The target was a YopX protein domain-containing protein from Flavobacteriales.

Target sequence: MTVEDLVGSYSVQGSNQEEDNSISYHGILTLSLDENNRIIAQWIIGDQLQNGTGFYKDQILVINFNYEGEDQKIYKGVAVYRCISKDQLDGFWSEKHGNTLYLGIEYCERIDRTEFLH

Starting antibody Fv, with each chain numbered sequentially: VH: EVQLVQSGAEVKKPGESLKISCKGSGYGLQYAYLGWVRQMPGKGLEWMGDIYMYDSIATYSEKFKVQVTISADKSISTAYLQWSSLKASDTAMYYCARLMVLHPHQGQFVLAYWGQGTLVTVSS VL: DIVMTQTPLSLSVTPGQPASISCRSSQSLLGSDGDNYLHWYLQKPGQSPQLLIYKASNRFSGVPDRFSGSGSGTDFTLKISRVEAEDVGVYYCSQRIKIPTTFGQGTKVEIK

Folding the sequences together gives this model.
């Protein structure tokens, strides 16, 4: 599996940085490549955009993310995904302003249309 | 401008089915969360659940989880609240609301924009 | 579930006088980010609820500055510095630091 195989959009179900990993948010992750094959990531959770850059090696995708909160503060963290296949990413994340004792979880499934959408 | 327009008032009998709607407009609605809130006559507000418009996956209050179905059709920017068999105790005002994101990864949202409400009356 | 308790349940105010509503939660609403996830809504007679204050002290767009919120943890207050006729209705506090979203019982504000 190559980094090009990861390009596209994924549905995201995630949990907060808490001991309990109950799903608390949904979103969309879109992965693309820049001219140097660096990973470019965007999440949309409701009307909130989150951005990231990262790399892929040996089934591990790592993305440094950030976004500007409504209070105009910059929030940032790291998301790490195990790429089960090009269609399924299982990950965890930590945000600098989150609870440092626990990791958030993200389950991602590809939602890009395929050549079979008629 | 965010706007939510709900379907009109309903008068039903116990045992009948019902599906009420909430049609939204405004930027980014296909990626919005829409929630449902019940207000029984003379009573306060009760959160029933919400739905992410893009994937149509709903989160329910445990109280309402088996009583109603929340669904969506993002192609027409519409969310639905549905009963398979109404009871007299379902008589209430039902509001939809668009959630504003406060903290995306932490799942923190607030009911920022509200529809006009749909009055449902269930009586013999 | 987090229980939200408002006091008073009813309040009669002379126009131009201040008003204060208390909200207490059964669990802390303080997030790990240092913000308090307590929100205030107003439902005017015959109208839908409207958001007034989010995250304890932030006024929502279009809300007059005579409305202010304060508090932290489990104890919160909504203040109206000078009550006007259009401020009548039922005020609700609410939380969503944990699902399910819950509301207080409401505080009815009337002009006397």
């Amino acid at each position: 599996m190559t980094v090009e195989d990861l390009v596209g959009s994924y549905s995201v179900q995630g949990s907060n940085q808490e001991e309990d990993n109950s799903i608390s948010y949904h979103g969309i992750l879109t992965l693309s490549l820049d001219e140097n094959n660096r990973i470019i990531a965007q999440w949309i959770i409701g009307d909130q955009l989150q951005n990231g850059t990262g790399f892929y090696k040996d089934q591990i995708l790592v993305i440094n993310f950030n976004y500007e909160g409504e209070d105009q503060k910059i929030y940032k963290g790291v998301a790490v995904y195990r790429c089960i296949s090009k269609d399924q990413l299982d990950g965890f994340w930590s945000e600098k302003h989150g609870n440092t004792l626990y990791l958030g979880i993200e389950y991602c499934e590809r939602i890009d249309r395929t050549e079979f959408l008629h | 401008e965010v706007q939510l327009v709900q379907s009109g008032a309903e008068v039903k009998k116990p045992g009948e089915s019902l599906k009420i709607s909430c049609k939204g407009s405004g930027y980014g609605l296909q990626y919005a969360y829409l929630g449902w809130v019940r207000q029984m006559p003379g009573k306060g507000l009760e959160w029933m659940g919400d739905i992410y418009m893009y994937d149509s996956i709903a989160t329910y209050s445990e109280k309402f989880k088996v009583q109603v179905t929340i669904s969506a059709d993002k192609s027409i920017s519409t969310a639905y609240l549905q009963w398979s068999s109404l009871k007299a105790s379902d008589t209430a005002m039902y509001y939809c609301a668009r959630l504003m994101v406060l903290h995306p990864h932490q799942g923190q949202f607030v009911l920022a924009y509200w529809g006009q409400g749909t009055l449902v009356t269930v009586s013999s | 579930d987090i229980v939200m308790t408002q006091t008073p349940l009813s309040l009669s105010v002379t126009p131009g006088q201040p008003a204060s509503i208390s909200c207490r939660s059964s669990q802390s609403l303080l997030g790990s980010d240092g913000d308090n996830y307590l929100h205030w809504y107003l439902q005017k007679p015959g109208q839908s609820p409207q958001l007034l204050i989010y995250k304890a002290s932030n006024r929502f767009s279009g809300v007059p500055d005579r409305f202010s919120g304060s508090g932290s943890g489990t104890d919160f207050t909504l203040k109206i510095s000078r009550v006007e006729a259009e401020d009548v209705g039922v005020y609700y506090c609410s939380q969503r630091i944990k699902i399910p979203t819950t509301f207080g019982q409401g505080t009815k504000v009337e002009i006397k």

All structures and binding changes here were predicted computationally, not measured in the lab.

The first mutant changed heavy tyrosine 33 to histidine and heavy tyrosine 52 to serine. Tyr33 had hydrogen-bonded to the backbone of target His26 and touched Gly46, while Tyr52 lay against target His26 and Gly27. With both replacements made, binding was predicted to be far poorer. No reliable complex emerged, perhaps because losing both tyrosines removed too much support along that target strand.

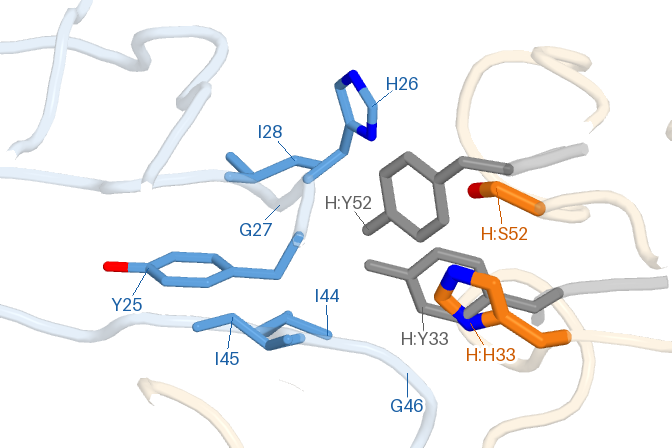
Heavy tyrosine 33 to histidine and tyrosine 52 to serine near target His26, Gly27 and Gly46, with old side chains gray, new ones orange and target residues blue. Here and below, any dashes link polar atoms that lie close in one sampled model; the discussion ignores those that don't recur across predictions.

Next came heavy tyrosine 31 to phenylalanine and heavy arginine 98 to asparagine. Tyr31 had touched target Ile44 and shared a backbone hydrogen bond with Gly46; Arg98 only grazed target Asp47. Set against the starting design, predicted binding was about the same, and neither replacement was kept. Phe31 met target Ile28 and Ile44, suggesting the hydroxyl was dispensable there, while Asn98 made no lasting contact.

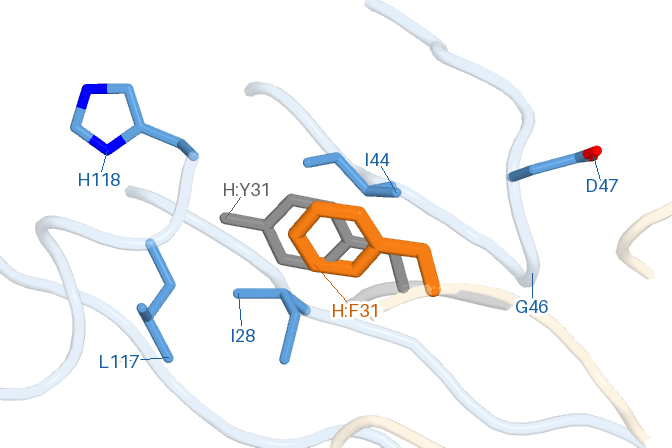
Heavy tyrosine 31 to phenylalanine beside target Ile28, Ile44 and Gly46.

Heavy tyrosine 33 to leucine was paired with heavy tyrosine 54 to methionine. Tyr33 had contacted target His26 and Gly46, and Tyr54 target Ile28 and Ile111. Modelled binding stayed put, so the starting design remained the best so far. Met54 rested on target Gly27 and Ile28. Leu33 had no stable partner, but heavy Tyr52 took over the hydrogen bond to the target His26 backbone, which may have compensated.

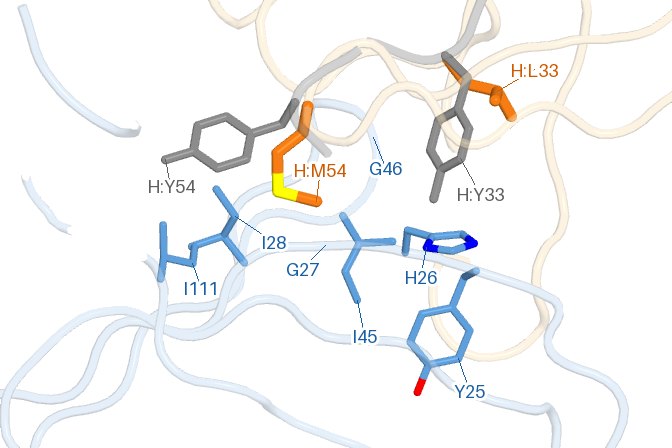
Heavy tyrosine 54 to methionine and tyrosine 33 to leucine around target His26, Gly27, Ile28 and Ile111.

Another mutant combined heavy methionine 100 to lysine with heavy histidine 103 to proline, both in CDR-H3. Met100 had no consistent contact, whereas His103 hydrogen-bonded to target Tyr67 and Glu95 and touched Tyr75. With these changes, binding was expected to be better, and this became the best design so far.

Lys100 formed salt bridges with target Asp47 and Glu70, and Pro103 sat against target Tyr67 and Tyr75. The pose also shifted, moving heavy Pro104 onto target Tyr75 and His97. Heavy Gln106 now occupied the pocket around target Tyr25, Ile45, Gln50 and Trp93, where heavy His105 had been. Charge pairing and a stiffer loop were both plausible causes, and could not be separated.

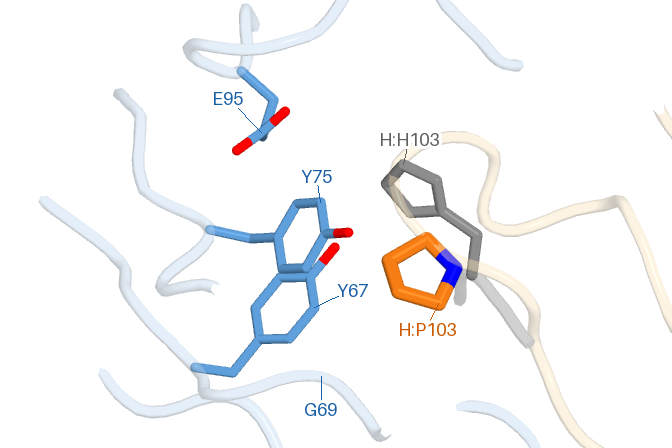
Heavy histidine 103 to proline near target Tyr67, Tyr75 and Glu95.

On that background came heavy tyrosine 33 to serine and heavy isoleucine 57 to methionine. Tyr33 still contacted the target His26 backbone and Gly46, and Ile57 leaned on that same histidine. Against the best design so far, predicted binding was far inferior. The antibody could not be placed with confidence. Since leucine had been tolerated at 33, lost hydrophobic bulk may have mattered more than the hydrogen bond, though Met57 could also have contributed.

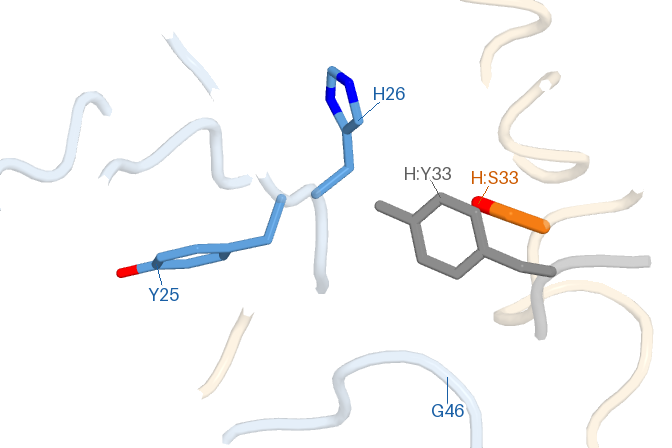
Heavy tyrosine 33 to serine beside target Tyr25, His26 and Gly46.

Heavy proline 103 to methionine was tried with light tyrosine 54 to asparagine. Pro103 had rested on target Tyr67 and Tyr75; light Tyr54, a framework residue, touched target Glu70 and hydrogen-bonded to the Asp71 backbone. Computed binding went down. Met103 kept both tyrosine contacts, but Asn54 hardly reached target Glu70, and the pose moved, taking heavy Pro104 off target Tyr75 and His97. A looser loop or weaker framework support could have been responsible.

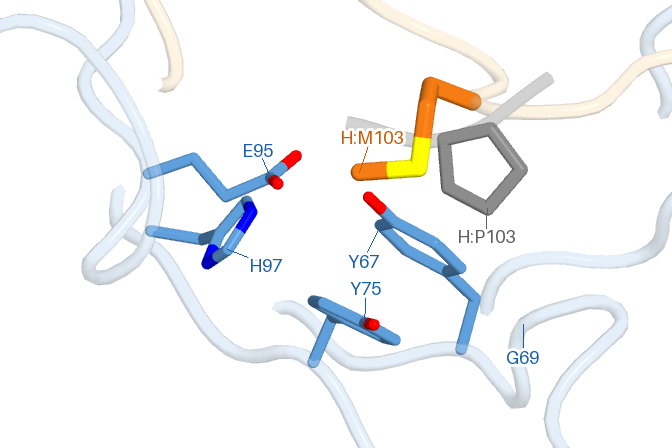
Heavy proline 103 to methionine near target Tyr67, Tyr75 and His97.

The following mutant changed heavy tyrosine 31 to tryptophan and light serine 32 to threonine. Tyr31 had lain on target Ile28 and Ile44, and Ser32 hydrogen-bonded to the target Gln17 backbone. With this pair, binding was predicted to be poorer. Trp31 kept both isoleucines and added target Leu117, while Thr32 touched target Asn99 and lost the hydrogen bond. That loss possibly outweighed anything the larger ring offered.

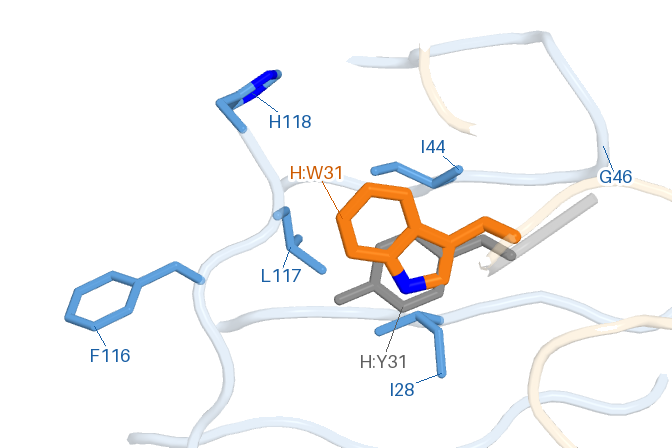
Heavy tyrosine 31 to tryptophan beside target Ile28, Ile44 and Leu117.

Heavy glutamine 106 to serine was tested alone. Gln106 had nestled against target Tyr25, Ile45 and Trp93, hydrogen-bonding to Gln50 and, through its own backbone, to Asn16. Compared with the best design so far, modelled binding was greatly inferior. Ser106 retained target Tyr25, Ile45 and Gln50 but lost Trp93 and Asn16, so it was probably too short to fill the pocket.

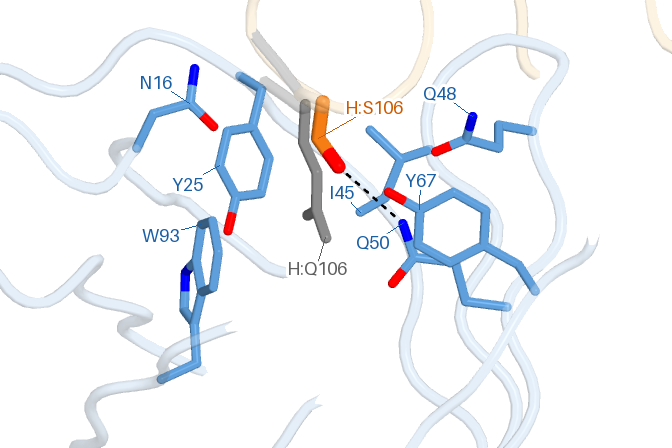
Heavy glutamine 106 to serine among target Tyr25, Ile45, Gln50 and Trp93.

Then came heavy tyrosine 54 to phenylalanine with heavy glutamine 106 to arginine. Tyr54 had touched target Ile28 and Ile111, and Gln106 held the pocket just described. Predicted binding went up sharply, and both replacements were carried forward. Arg106 preserved glutamine's contacts, reached target Trp43 and formed a salt bridge with target Glu106. Phe54 kept both isoleucines. A long cationic side chain seemed well suited to an aromatic pocket with an acid in reach, although removing the hydroxyl at heavy 54 may also have helped.

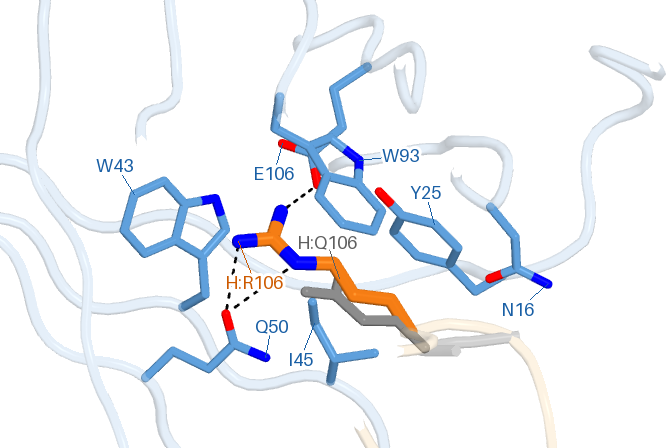
Heavy glutamine 106 to arginine among target Tyr25, Trp43, Trp93 and Glu106.

Heavy histidine 105 to glutamine altered a residue that now lay against target Asn16 and Glu18. With this single replacement, binding was expected to be better, giving a new best design so far. Gln105 touched target Asn16 and Gln17 and hydrogen-bonded to Glu18 and the Gln17 backbone. Light Ser32 also gained hydrogen bonds to target Glu18 and contact with Tyr102. The flexible amide apparently fitted this polar loop better than the ring had.

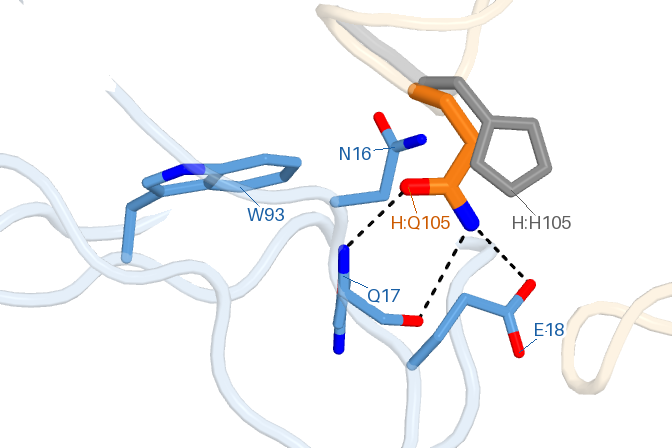
Heavy histidine 105 to glutamine beside target Asn16, Gln17 and Glu18.

Heavy proline 103 to tyrosine revisited the residue lying on target Tyr67 and Tyr75. Set against the best design so far, its computed binding was far inferior. Tyr103 touched target Gln48 and Tyr67 but left Tyr75. Heavy Lys100 also lost its close packing with target Asp47 and Glu70, and heavy Pro104 left target Glu95. As with methionine, removing proline seemed to unsettle the neighbouring residues.

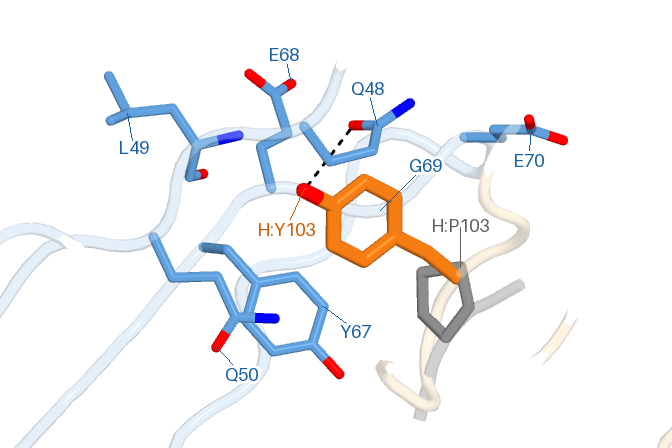
Heavy proline 103 to tyrosine near target Gln48, Tyr67 and Glu70.

Heavy glutamine 30 to histidine came with heavy phenylalanine 109 to valine. Gln30 had only brushed target His118, and Phe109 target Ser24 and Tyr25. Modelled binding dropped steeply. Neither new residue held a contact, and heavy Tyr31, Pro104 and Gln105 each lost an interaction. The faint original contacts did not explain so large an effect; Phe109 may have braced CDR-H3.

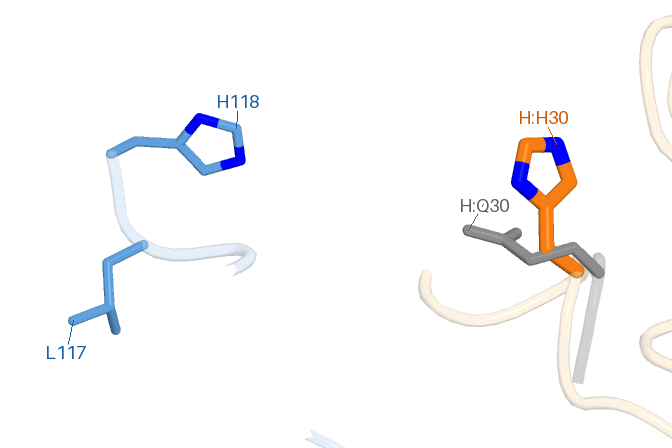
Heavy glutamine 30 to histidine near target Leu117 and His118.

Another mutant took heavy phenylalanine 54 to tyrosine and light serine 32 to phenylalanine. Phe54 now touched target Ile28, Ile111 and Phe116, while Ser32 hydrogen-bonded with target Gln17, Glu18 and Asn99. With both changes, binding was predicted to be poorer. Tyr54 lost target Phe116, and Phe32 lay against target Glu18, Glu19 and Tyr102 without serine's hydrogen bonds. Heavy Gln105 also lost its bond to target Glu18. The disrupted polar network was a plausible cause, though the restored hydroxyl could have shared the blame.

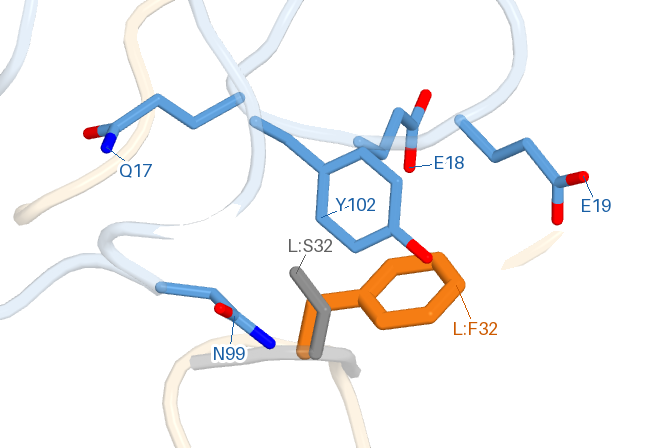
Light serine 32 to phenylalanine among target Gln17, Glu18, Asn99 and Tyr102.

Heavy isoleucine 57 to valine was combined with heavy arginine 98 to lysine. Ile57 had rested on target His26, and Arg98 skimmed target Asp47. Beside the best design so far, predicted binding was inferior. Lys98 stayed marginal, Val57 scarcely reached target His26, and heavy Tyr33 came off target Gly46. The shorter valine may have loosened the packing here.

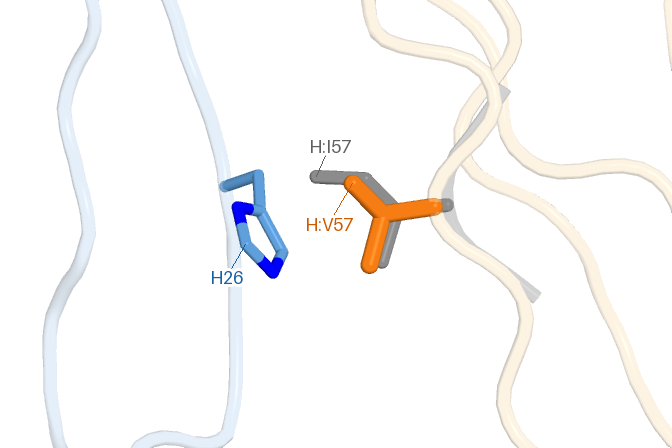
Heavy isoleucine 57 to valine beside target His26.

Heavy phenylalanine 54 to isoleucine was paired with heavy arginine 106 to serine. Phe54 had covered target Ile28, Ile111 and Phe116, and Arg106 spanned the aromatic pocket to target Glu106. Computed binding fell a long way. Ile54 kept only target Ile28, and Ser106 lost target Trp43, Trp93 and the salt bridge. Both sites were probably underfilled, consistent with the earlier serine at heavy 106.

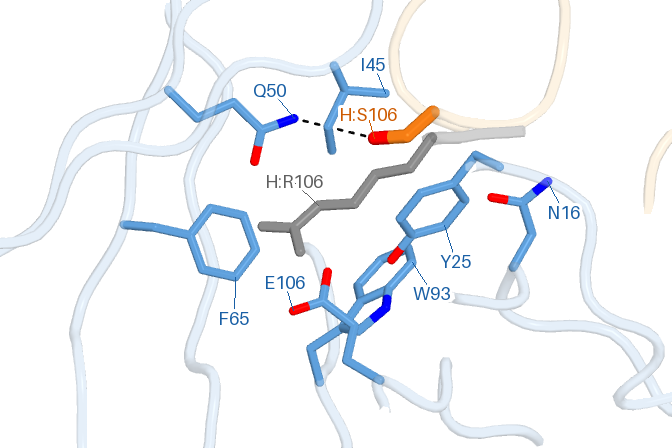
Heavy arginine 106 to serine among target Tyr25, Gln50, Trp93 and Glu106.

The best design overall carried five heavy-chain replacements: tyrosine 54 to phenylalanine, methionine 100 to lysine, histidine 103 to proline, histidine 105 to glutamine and glutamine 106 to arginine. It was predicted to bind far better than the start, with a confidently modelled interface.

Its sequence: VH: EVQLVQSGAEVKKPGESLKISCKGSGYGLQYAYLGWVRQMPGKGLEWMGDIYMFDSIATYSEKFKVQVTISADKSISTAYLQWSSLKASDTAMYYCARLKVLPPQRGQFVLAYWGQGTLVTVSS VL: DIVMTQTPLSLSVTPGQPASISCRSSQSLLGSDGDNYLHWYLQKPGQSPQLLIYKASNRFSGVPDRFSGSGSGTDFTLKISRVEAEDVGVYYCSQRIKIPTTFGQGTKVEIK

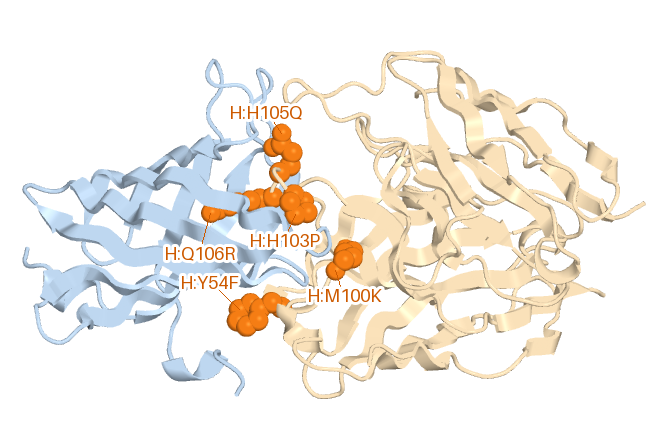
The whole final complex, with the target pale blue, the binder pale orange and side chains that differ from the start as orange spheres.

For this target, the predictions favored an interface centred on heavy CDR-H3. That meant a long, positive side chain at heavy 106 for the aromatic pocket and target Glu106, lysine at heavy 100 for target Asp47 and Glu70, proline at heavy 103 against target Tyr67 and Tyr75, and an amide at heavy 105 for the target's Asn16 to Glu18 loop. Around these, they favored small, hydrogen-bonding serine at light 32, aromatic rings at heavy 31 and 54 for the hydrophobic patch around target Ile28, and heavy Tyr33, Tyr52 and Ile57 around target His26.

The clearest things to avoid were serine at heavy 106 and tyrosine at heavy 103. Paired mutants also argued, less decisively, against histidine or serine at heavy 33, larger residues at light 32, and trimming heavy Ile57 or Phe109.